The surface this nanobody covered on its target, an SRPBCC family protein from Chloroflexota, had two parts: a largely greasy helical stretch with the loop leading into it, and a neighboring patch of strands and loops. All the structures and binding outcomes here come from computer models of the pair, and none was measured.

The target sequence: MATLSGTTLINKPVDMVFSFITNAENHKAWQPMLKEAKVTPPGPIGVGSTYIYTTEVMGRRIETKMQVSRFEQNCLWAFKTIGVPQPVETVYAFQPEANATRLTITMEVPAGAYPAAAEAMIKQQMQKSLEDQGKQLKSILEK

The starting nanobody: DVQLVESGGGLVQPGGSLRLSCAASESIAGTFVMAWYRQGPGEQRELVAVILSNGGAAYADSVKGRFTISRDNAKNMVYLLMSNLRPEDTAVYYCNRNDNDPWGQGTQVTVSS

This is the structural model for those sequences.
């Protein structure tokens, strides 16, 4: 069980930030190693929408399936891995602050999904990933 | 529970390379973390590397830049590519994914001139 979050202030309105982040076509822009992101069924994102992510590491493709678990326009977008015994949940929370957006990304990994001895190394890698994603999103969106 | 079988160890000279393999008895496609450990003479088993389900990896400081963990979910395999090996890397190497699975026999890596 590891719960990690990172917060980034993006100097853009919440509707712009939310629209960019929830559009699967943009996911490659800030998620390194991501080669392909597809949504099924096609159309507007909502609870039940499924993402199929393809990452490539050292010439090998890895598919991950996630399903939207919570969706509140301009406020919250959350998804869980599916088809797995211990789902990982990621939550994007959007708080408007004047003409800016406070973005909080939270990841929850259930107990039993990893060796206890590896928890510190996993947390460090996850925390770095959340920080890098926040910085990349801020850079892209504030251009 | 999943059975994990390590292979690919051997005797290698300092500066050499080896690729270790870990074969899983069940699909690892839904497994969040796969890990490599090692146990040197007179030491406790120590974590060497982890790879997450999305391909993200992390390493112990002692092996950063020399070791690369990877996974092939289609073949139910995890790999550890070890390069620029040193005598200090001599150990039995094990893979694991959680605290519930039994440890395998491991694979011996010996770095000696």
């Amino acid at each position: 069980m590891a719960t990690l979050s990172g917060t980034t202030l993006i100097n853009k309105p919440v509707d712009m930030v939310f629209s960019f982040i929830t559009n699967a076509e943009n996911h490659k822009a800030w998620q390194p190693m991501l080669k392909e992101a597809k949504v099924t069924p096609p159309g507007p994102i909502g609870v039940g929408s499924t993402y199929i992510y393809t990452t490539e590491v050292m010439g090998r493709r890895i598919e991950t399936k996630m399903q939207v678990s919570r969706f509140e326009q301009n406020c919250l977008w959350a998804f869980k891995t599916i088809g797995v015994p211990q789902p990982v949940e990621t939550v994007y929370a959007f708080q408007p602050e004047a003409n800016a957006t406070r973005l909080t990304i939270t990841m929850e990994v259930p107990a039993g999904a990893y060796p206890a001895a590896a928890e510190a190394m996993i947390k460090q890698q996850m925390q770095k990933s959340l920080e890098d994603q926040g910085k990349q999103l801020k850079s892209i969106l504030e251009k | 529970d999943v059975q994990l079988v390590e292979s690919g160890g051997g005797l290698v000279q300092p500066g050499g390379s080896l690729r270790l393999s870990c074969a899983a008895s069940e699909s690892i496609a839904g497994t969040f973390v796969m890990a490599w450990y090692r146990q040197g003479p007179g030491e406790q088993r120590e974590l060497v590397a982890v790879i997450l389900s999305n391909g993200g990896a992390a390493y112990a400081d002692s092996v950063k830049g020399r070791f690369t963990i990877s996974r092939d979910n289609a073949k139910n395999m995890v790999y550890l590519l070890m390069s620029n090996l040193r005598p200090e890397d001599t150990a039995v190497y094990y893979c694991n994914r959680n605290d519930n699975d039994p440890w395998g026999q491991g694979t011996q890596v010996t770095v000696s001139s």

Numbering runs straight along each chain, with no antibody scheme, and every swap was in the binder. At the start, the binder's CDR1 and CDR2 lay against target M121 and I122, CDR3 held the target's P115 and A116, and the framework reached across to target M58, R60 and I62.

Step 1 combined T31→V, S53→N, N54→L and G56→A. T31 had no steady contact. On the target, S53 grazed I62 and T64, N54 brushed M33, T55 and V57, and G56 just reached M33 and Q125. The swaps yielded a binder predicted to grip more firmly than the start, and all were kept. L54 now packed on target T55 and T64, A56 on target Q125, and framework Y37 on target P115, while V31 and N53 touched little or nothing. Leucine plausibly suited the threonines' methyl groups, though this step alone could not assign credit.

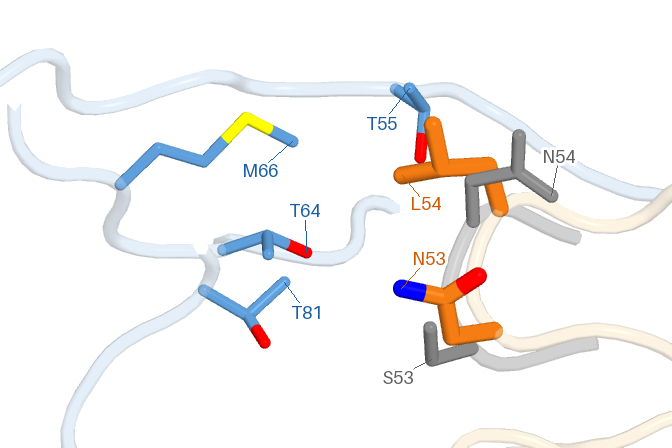
N54→L and S53→N beside target T55, T64, M66 and T81, with old side chains gray, new ones orange and target residues blue. The close-ups each come from a single predicted structure, whose polar contacts are dashed; the text goes by what most predictions agree on, which may be fewer bonds.

Step 2 was A58→S, at an alanine that rested on target M121. In the model this variant probably bound better than the best design so far, and it was carried forward. Serine kept the M121 contact and hydrogen-bonded to target Q125, as did the backbone of binder A57. Binder V33 picked up target P115, while binder Y37 lost it and binder L52 eased off target I122. The likely gain was a small hydroxyl that gave the glutamine a partner without crowding the methionine.

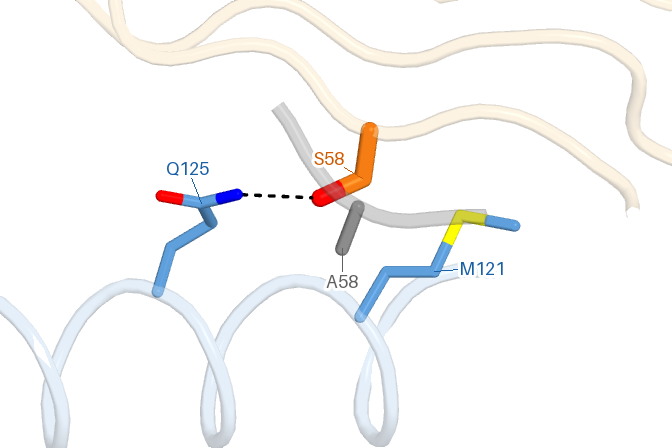
A58→S with target M121 and Q125.

Step 3 tried N98→L in CDR3, where the asparagine only skimmed target G112, Y114 and P115. Introducing it lowered predicted binding sharply, and it was dropped. The complex could not be modeled reliably, so there were no new contacts to read. Asparagine may have helped shape CDR3, but its light contacts did not explain the loss.

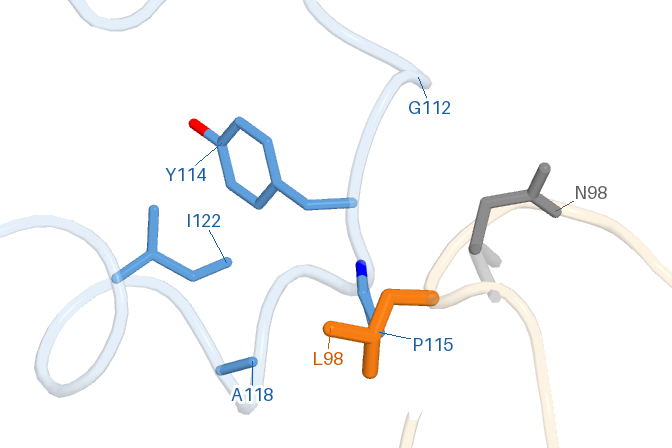
N98→L, laid onto the earlier design's pose, near target G112, Y114 and P115.

Step 4 brought V33→I, I51→Q and S58→Y. V33 sat on target Y114, P115 and I122, I51 had no lasting contact, and S58 held target M121 and Q125. This binder fell far short of the best design so far in predicted binding. I33 kept the valine's partners and Q51 grazed target V57 and I62. Y58 packed on target M121 and Q125, but the hydrogen bonds to Q125 from positions 57 and 58 were gone. Binder F32 moved off target I122 onto A113 and M126, and binder V50 left target M121. The bulky tyrosine may have disturbed the fit along the helix, though it was not tested alone.

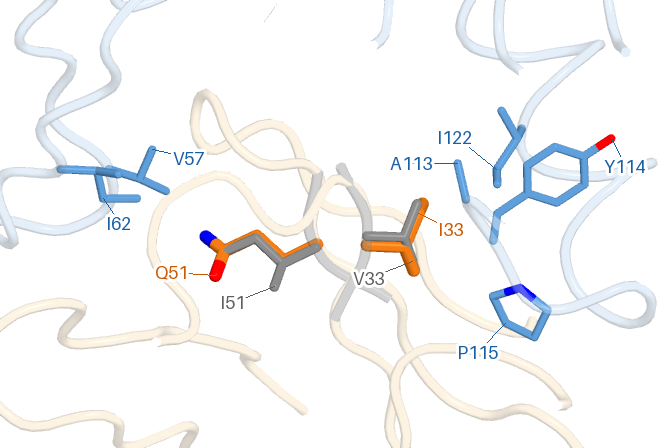
V33→I and I51→Q with target V57, I62, Y114, P115 and I122.

Step 5 made G30→L, F32→I and G55→A. F32 lay against target V88, V109 and I122. G30 lightly touched target T81, I82 and V84, and G55 did the same with target M33, V57 and I62. Given these swaps, the binder was expected to bind far worse, and no convincing complex emerged. Losing the ring could have left a hydrophobic gap, or either glycine could have been needed for a tight turn.

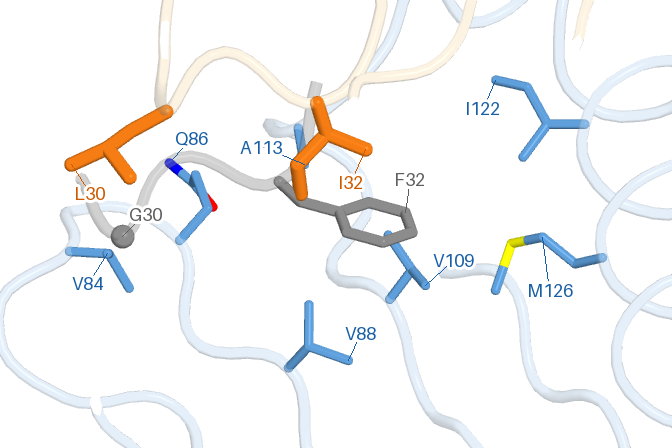
F32→I and G30→L with target V84, V88, V109 and I122.

Step 6 changed CDR2 with L52→M, N53→S, L54→Y and S58→G. L52 only brushed target I122 and Q125, and S58 held target M121 and Q125. By now the backbones of N53 and L54 bonded to target T64 and T55 respectively, and L54 packed on target Y53, T55, T64 and M66. The result was a binder with a weaker predicted grip than the best design so far. M52 gained packing on target Q125 and M126, but S53 lost its bond, Y54 kept only its backbone bond, and G58 hardly touched the helix. Framework N73 also lost its bond to the backbone of target E63. Those losses probably outweighed the methionine's new contacts.

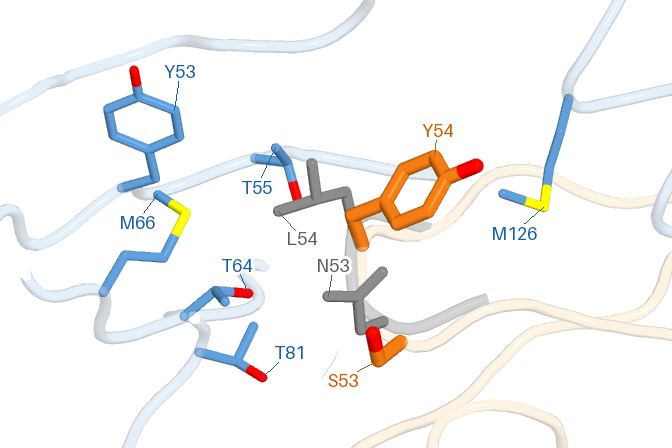
L54→Y and N53→S with target Y53, T55, T64 and M66.

Step 7 combined F32→Y, V50→M and Y59→K. F32 packed on target V88, V109 and I122, V50 packed on target M121, and Y59 merely grazed that methionine. The model suggested that this variant bound better, and it became the best design so far. Y32 stayed on target V88 and V109 but let go of I122, which M50 now covered along with M121. K59 remained peripheral, and framework L47 added target A117. A long, flexible methionine would suit this greasy helix face, but the gain belonged to the swaps as a group.

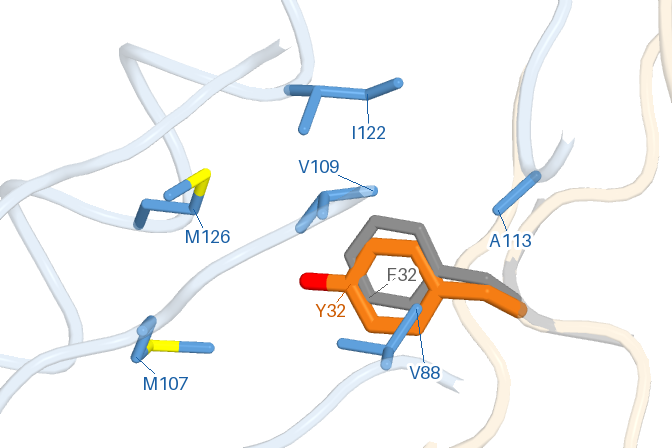
F32→Y with target V88, V109, I122 and M126.

Step 8 tried Y32→I, N53→I, L54→S and S58→N. Y32 covered target V88 and V109, N53 and L54 held the strands around target T55 and T64, and S58 met target M121 and Q125. Introducing the set cut predicted binding severely and left no trustworthy pose. Both halves of the interface had changed at once, so the cause was unclear, although isoleucine at 32 had also featured in step 5.

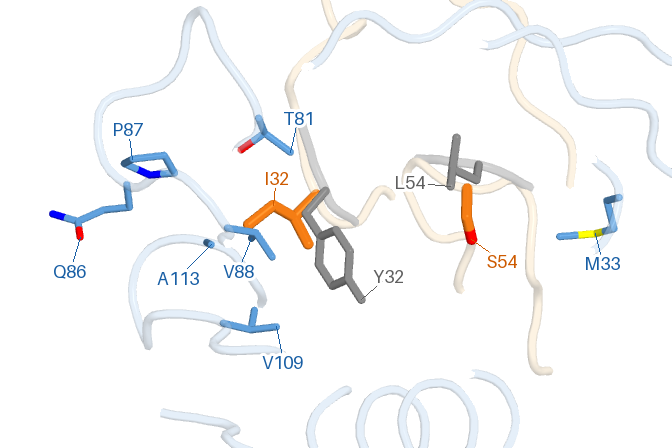
L54→S and Y32→I, laid onto the earlier design's pose, with target M33, T81, V88 and V109.

Step 9 was L54→F alone. The leucine packed on target Y53, T55 and T64, with its backbone bonded to T55. This binder trailed the best design so far by a wide margin in predicted binding. Yet phenylalanine kept all those contacts and added target M66, and framework D72 formed a salt bridge with target R60. The contacts did not explain the drop. Perhaps a flat ring fitted less comfortably than a branched chain.

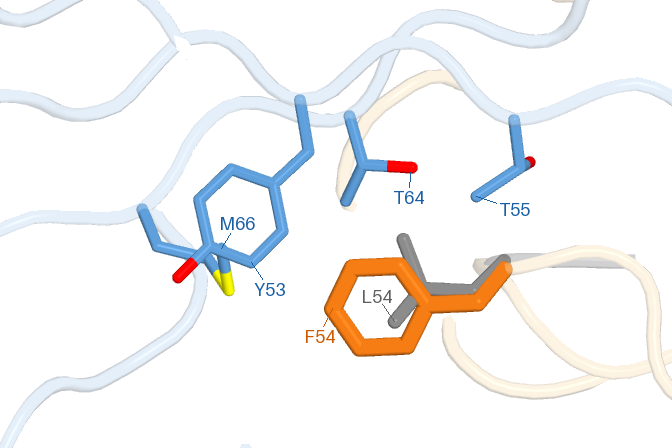
L54→F with target Y53, T55, T64 and M66.

Step 10 was L54→N, returning the starting residue to that same spot on target Y53, T55 and T64. With asparagine, the binder was predicted to bind far worse. N54 held on to target T55 alone, and the bonds from binder N53 to target T64 and binder N73 to target E63 disappeared. Leucine's nonpolar packing apparently helped seat the surrounding residues, which suggests it contributed in step 1.

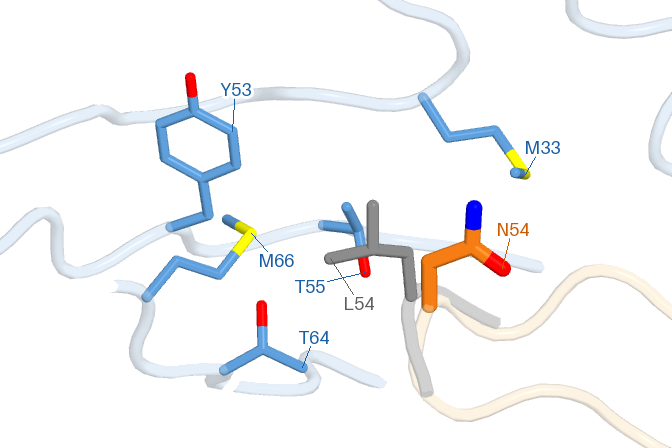
N at binder position 54, from L54→N, with target Y53, T55, T64 and M66.

Step 11 brought V33→R, L54→H, K59→M and N98→M. V33 lay on target Y114, P115 and I122, and L54 on target Y53, T55 and T64. K59 barely reached target M121, and N98 skimmed the loop around target Y114. These swaps gave a much weaker computed grip, with no dependable structure to inspect. A long, charged arginine in the valine's nonpolar niche was one suspect, and replacing N98 was another, given step 3.

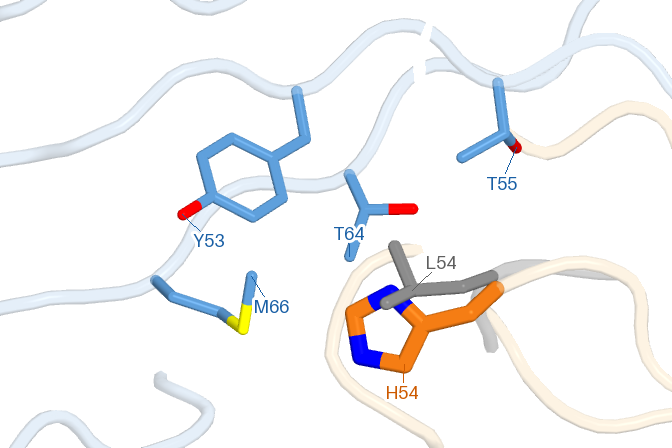
L54→H, laid onto the earlier design's pose, with target Y53, T55, T64 and M66.

Step 12 was N53→H, at an asparagine that packed on target T64 and bonded to it through the binder's backbone. The variant was predicted to bind about equally well, and the best design so far kept its asparagine. Histidine preserved both interactions. A backbone bond needs no particular side chain as long as the loop keeps its shape, which probably explained the tolerance.

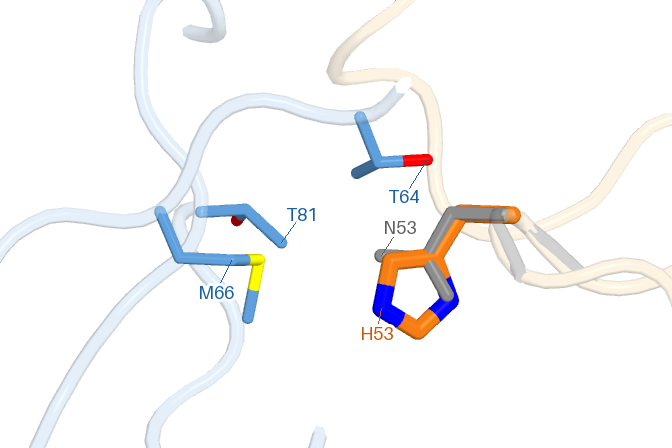
N53→H with target T64, M66 and T81.

Step 13 made V33→P, S58→N and D99→N. V33 touched target Y114, P115 and I122, and S58 held target M121 and Q125. D99 packed on target P115 and hydrogen-bonded to the backbone of target A116. Introducing these swaps greatly lowered predicted binding, and the model found no reliable arrangement. Proline may have distorted CDR1, or the neutral amide may have served the start of the target's helix less well than aspartate's negative charge.

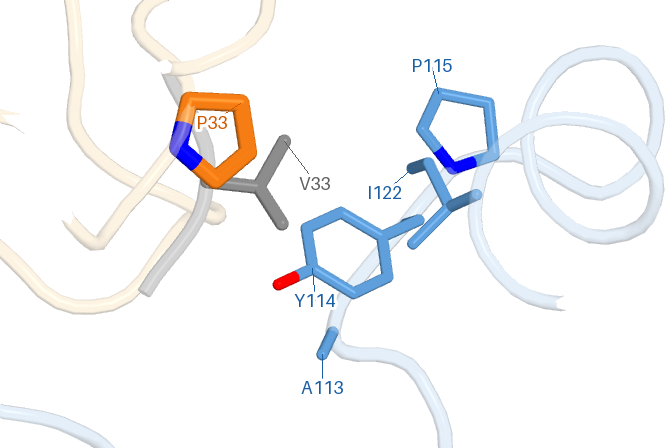
V33→P with target A113, Y114, P115 and I122.

Step 14 was M50→Y, where methionine spanned target M121 and I122. This binder did far worse than the best design so far in predicted binding. Tyrosine kept both contacts, added target A118 and hydrogen-bonded to target Q125, while binder N98 gained a bond to the backbone of target G112. However, binder L47 lost target M121, and binder L52 and A57 lost their hold on target Q125. The rigid ring seems to have made its contacts at its neighbors' expense.

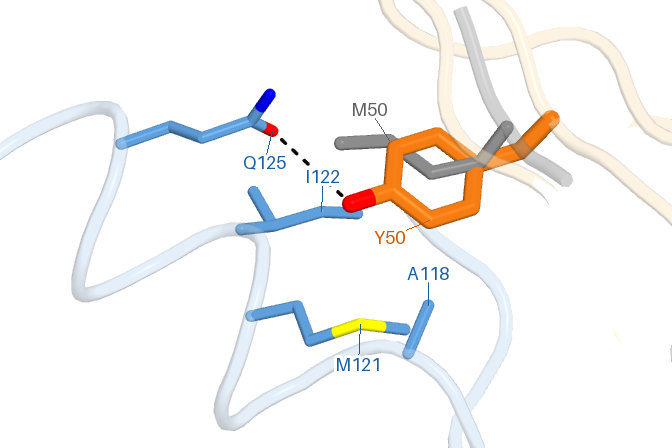
M50→Y with target A118, M121, I122 and Q125.

Step 15 tried N100→L, at a CDR3 residue that only brushed target G112. Given leucine here, the binder was expected to bind much worse, and no credible pose was found. So faint a contact could not account for that. As with N98, the asparagine may have supported the shape of the loop.

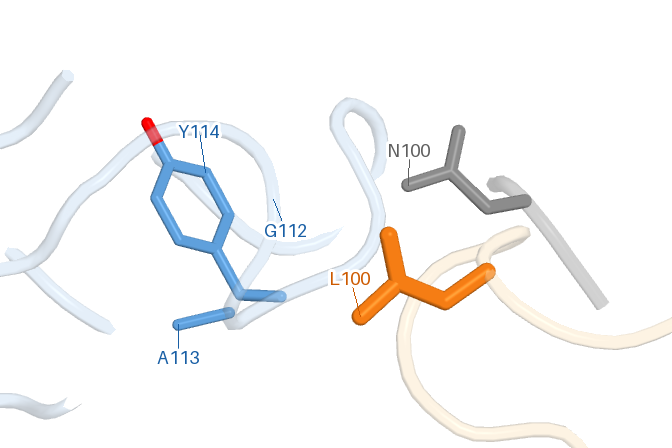
N100→L, laid onto the earlier design's pose, near target G112, A113 and Y114.

Step 16 was L54→H by itself, again replacing the leucine on target Y53, T55 and T64. It produced a binder with a weaker predicted grip. Histidine kept only the backbone bond to target T55, binder N53 lost its bond to target T64, and framework R71 came off target I62. Since polar and aromatic replacements alike had lost ground here, the site probably favored both leucine's shape and its greasiness.

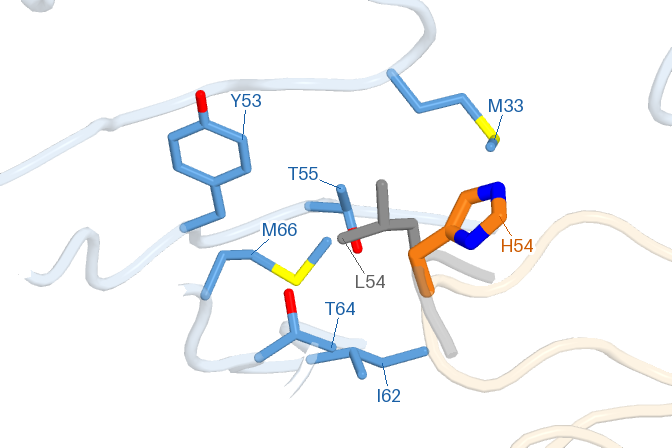
L54→H with target Y53, T55, T64 and M66.

The best design overall was the one from step 7, carrying T31→V, F32→Y, V50→M, S53→N, N54→L, G56→A, A58→S and Y59→K. Its predicted binding was far better than the start's, and its interface was modeled with confidence.

Its sequence: DVQLVESGGGLVQPGGSLRLSCAASESIAGVYVMAWYRQGPGEQRELVAMILNLGAASKADSVKGRFTISRDNAKNMVYLLMSNLRPEDTAVYYCNRNDNDPWGQGTQVTVSS

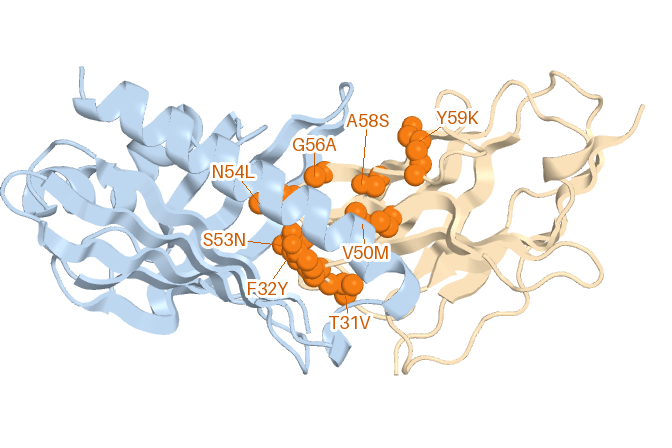
The whole final complex, with the target pale blue, the binder pale orange and the side chains that differ from the start as orange spheres.

On the target's strands, the predictions favored leucine at binder position 54, packed on target Y53, T55 and T64, over asparagine, histidine or phenylalanine. Binder position 53 could be asparagine or histidine, with its backbone bonded to target T64. Along the helix, they favored a small serine at binder 58 to pair with target Q125, and a flexible methionine rather than tyrosine at binder 50 to cover target M121 and I122.

The best models also kept an aromatic ring at binder 32 against target V88 and V109, a compact valine at 33 against target Y114, P115 and I122, and aspartate at 99 by the backbone of target A116, though those positions were only changed in combination. The predictions argued against leucine in place of the lightly touching N98 and N100 of CDR3, and against rings at binder 50 or 54, even when they added contacts.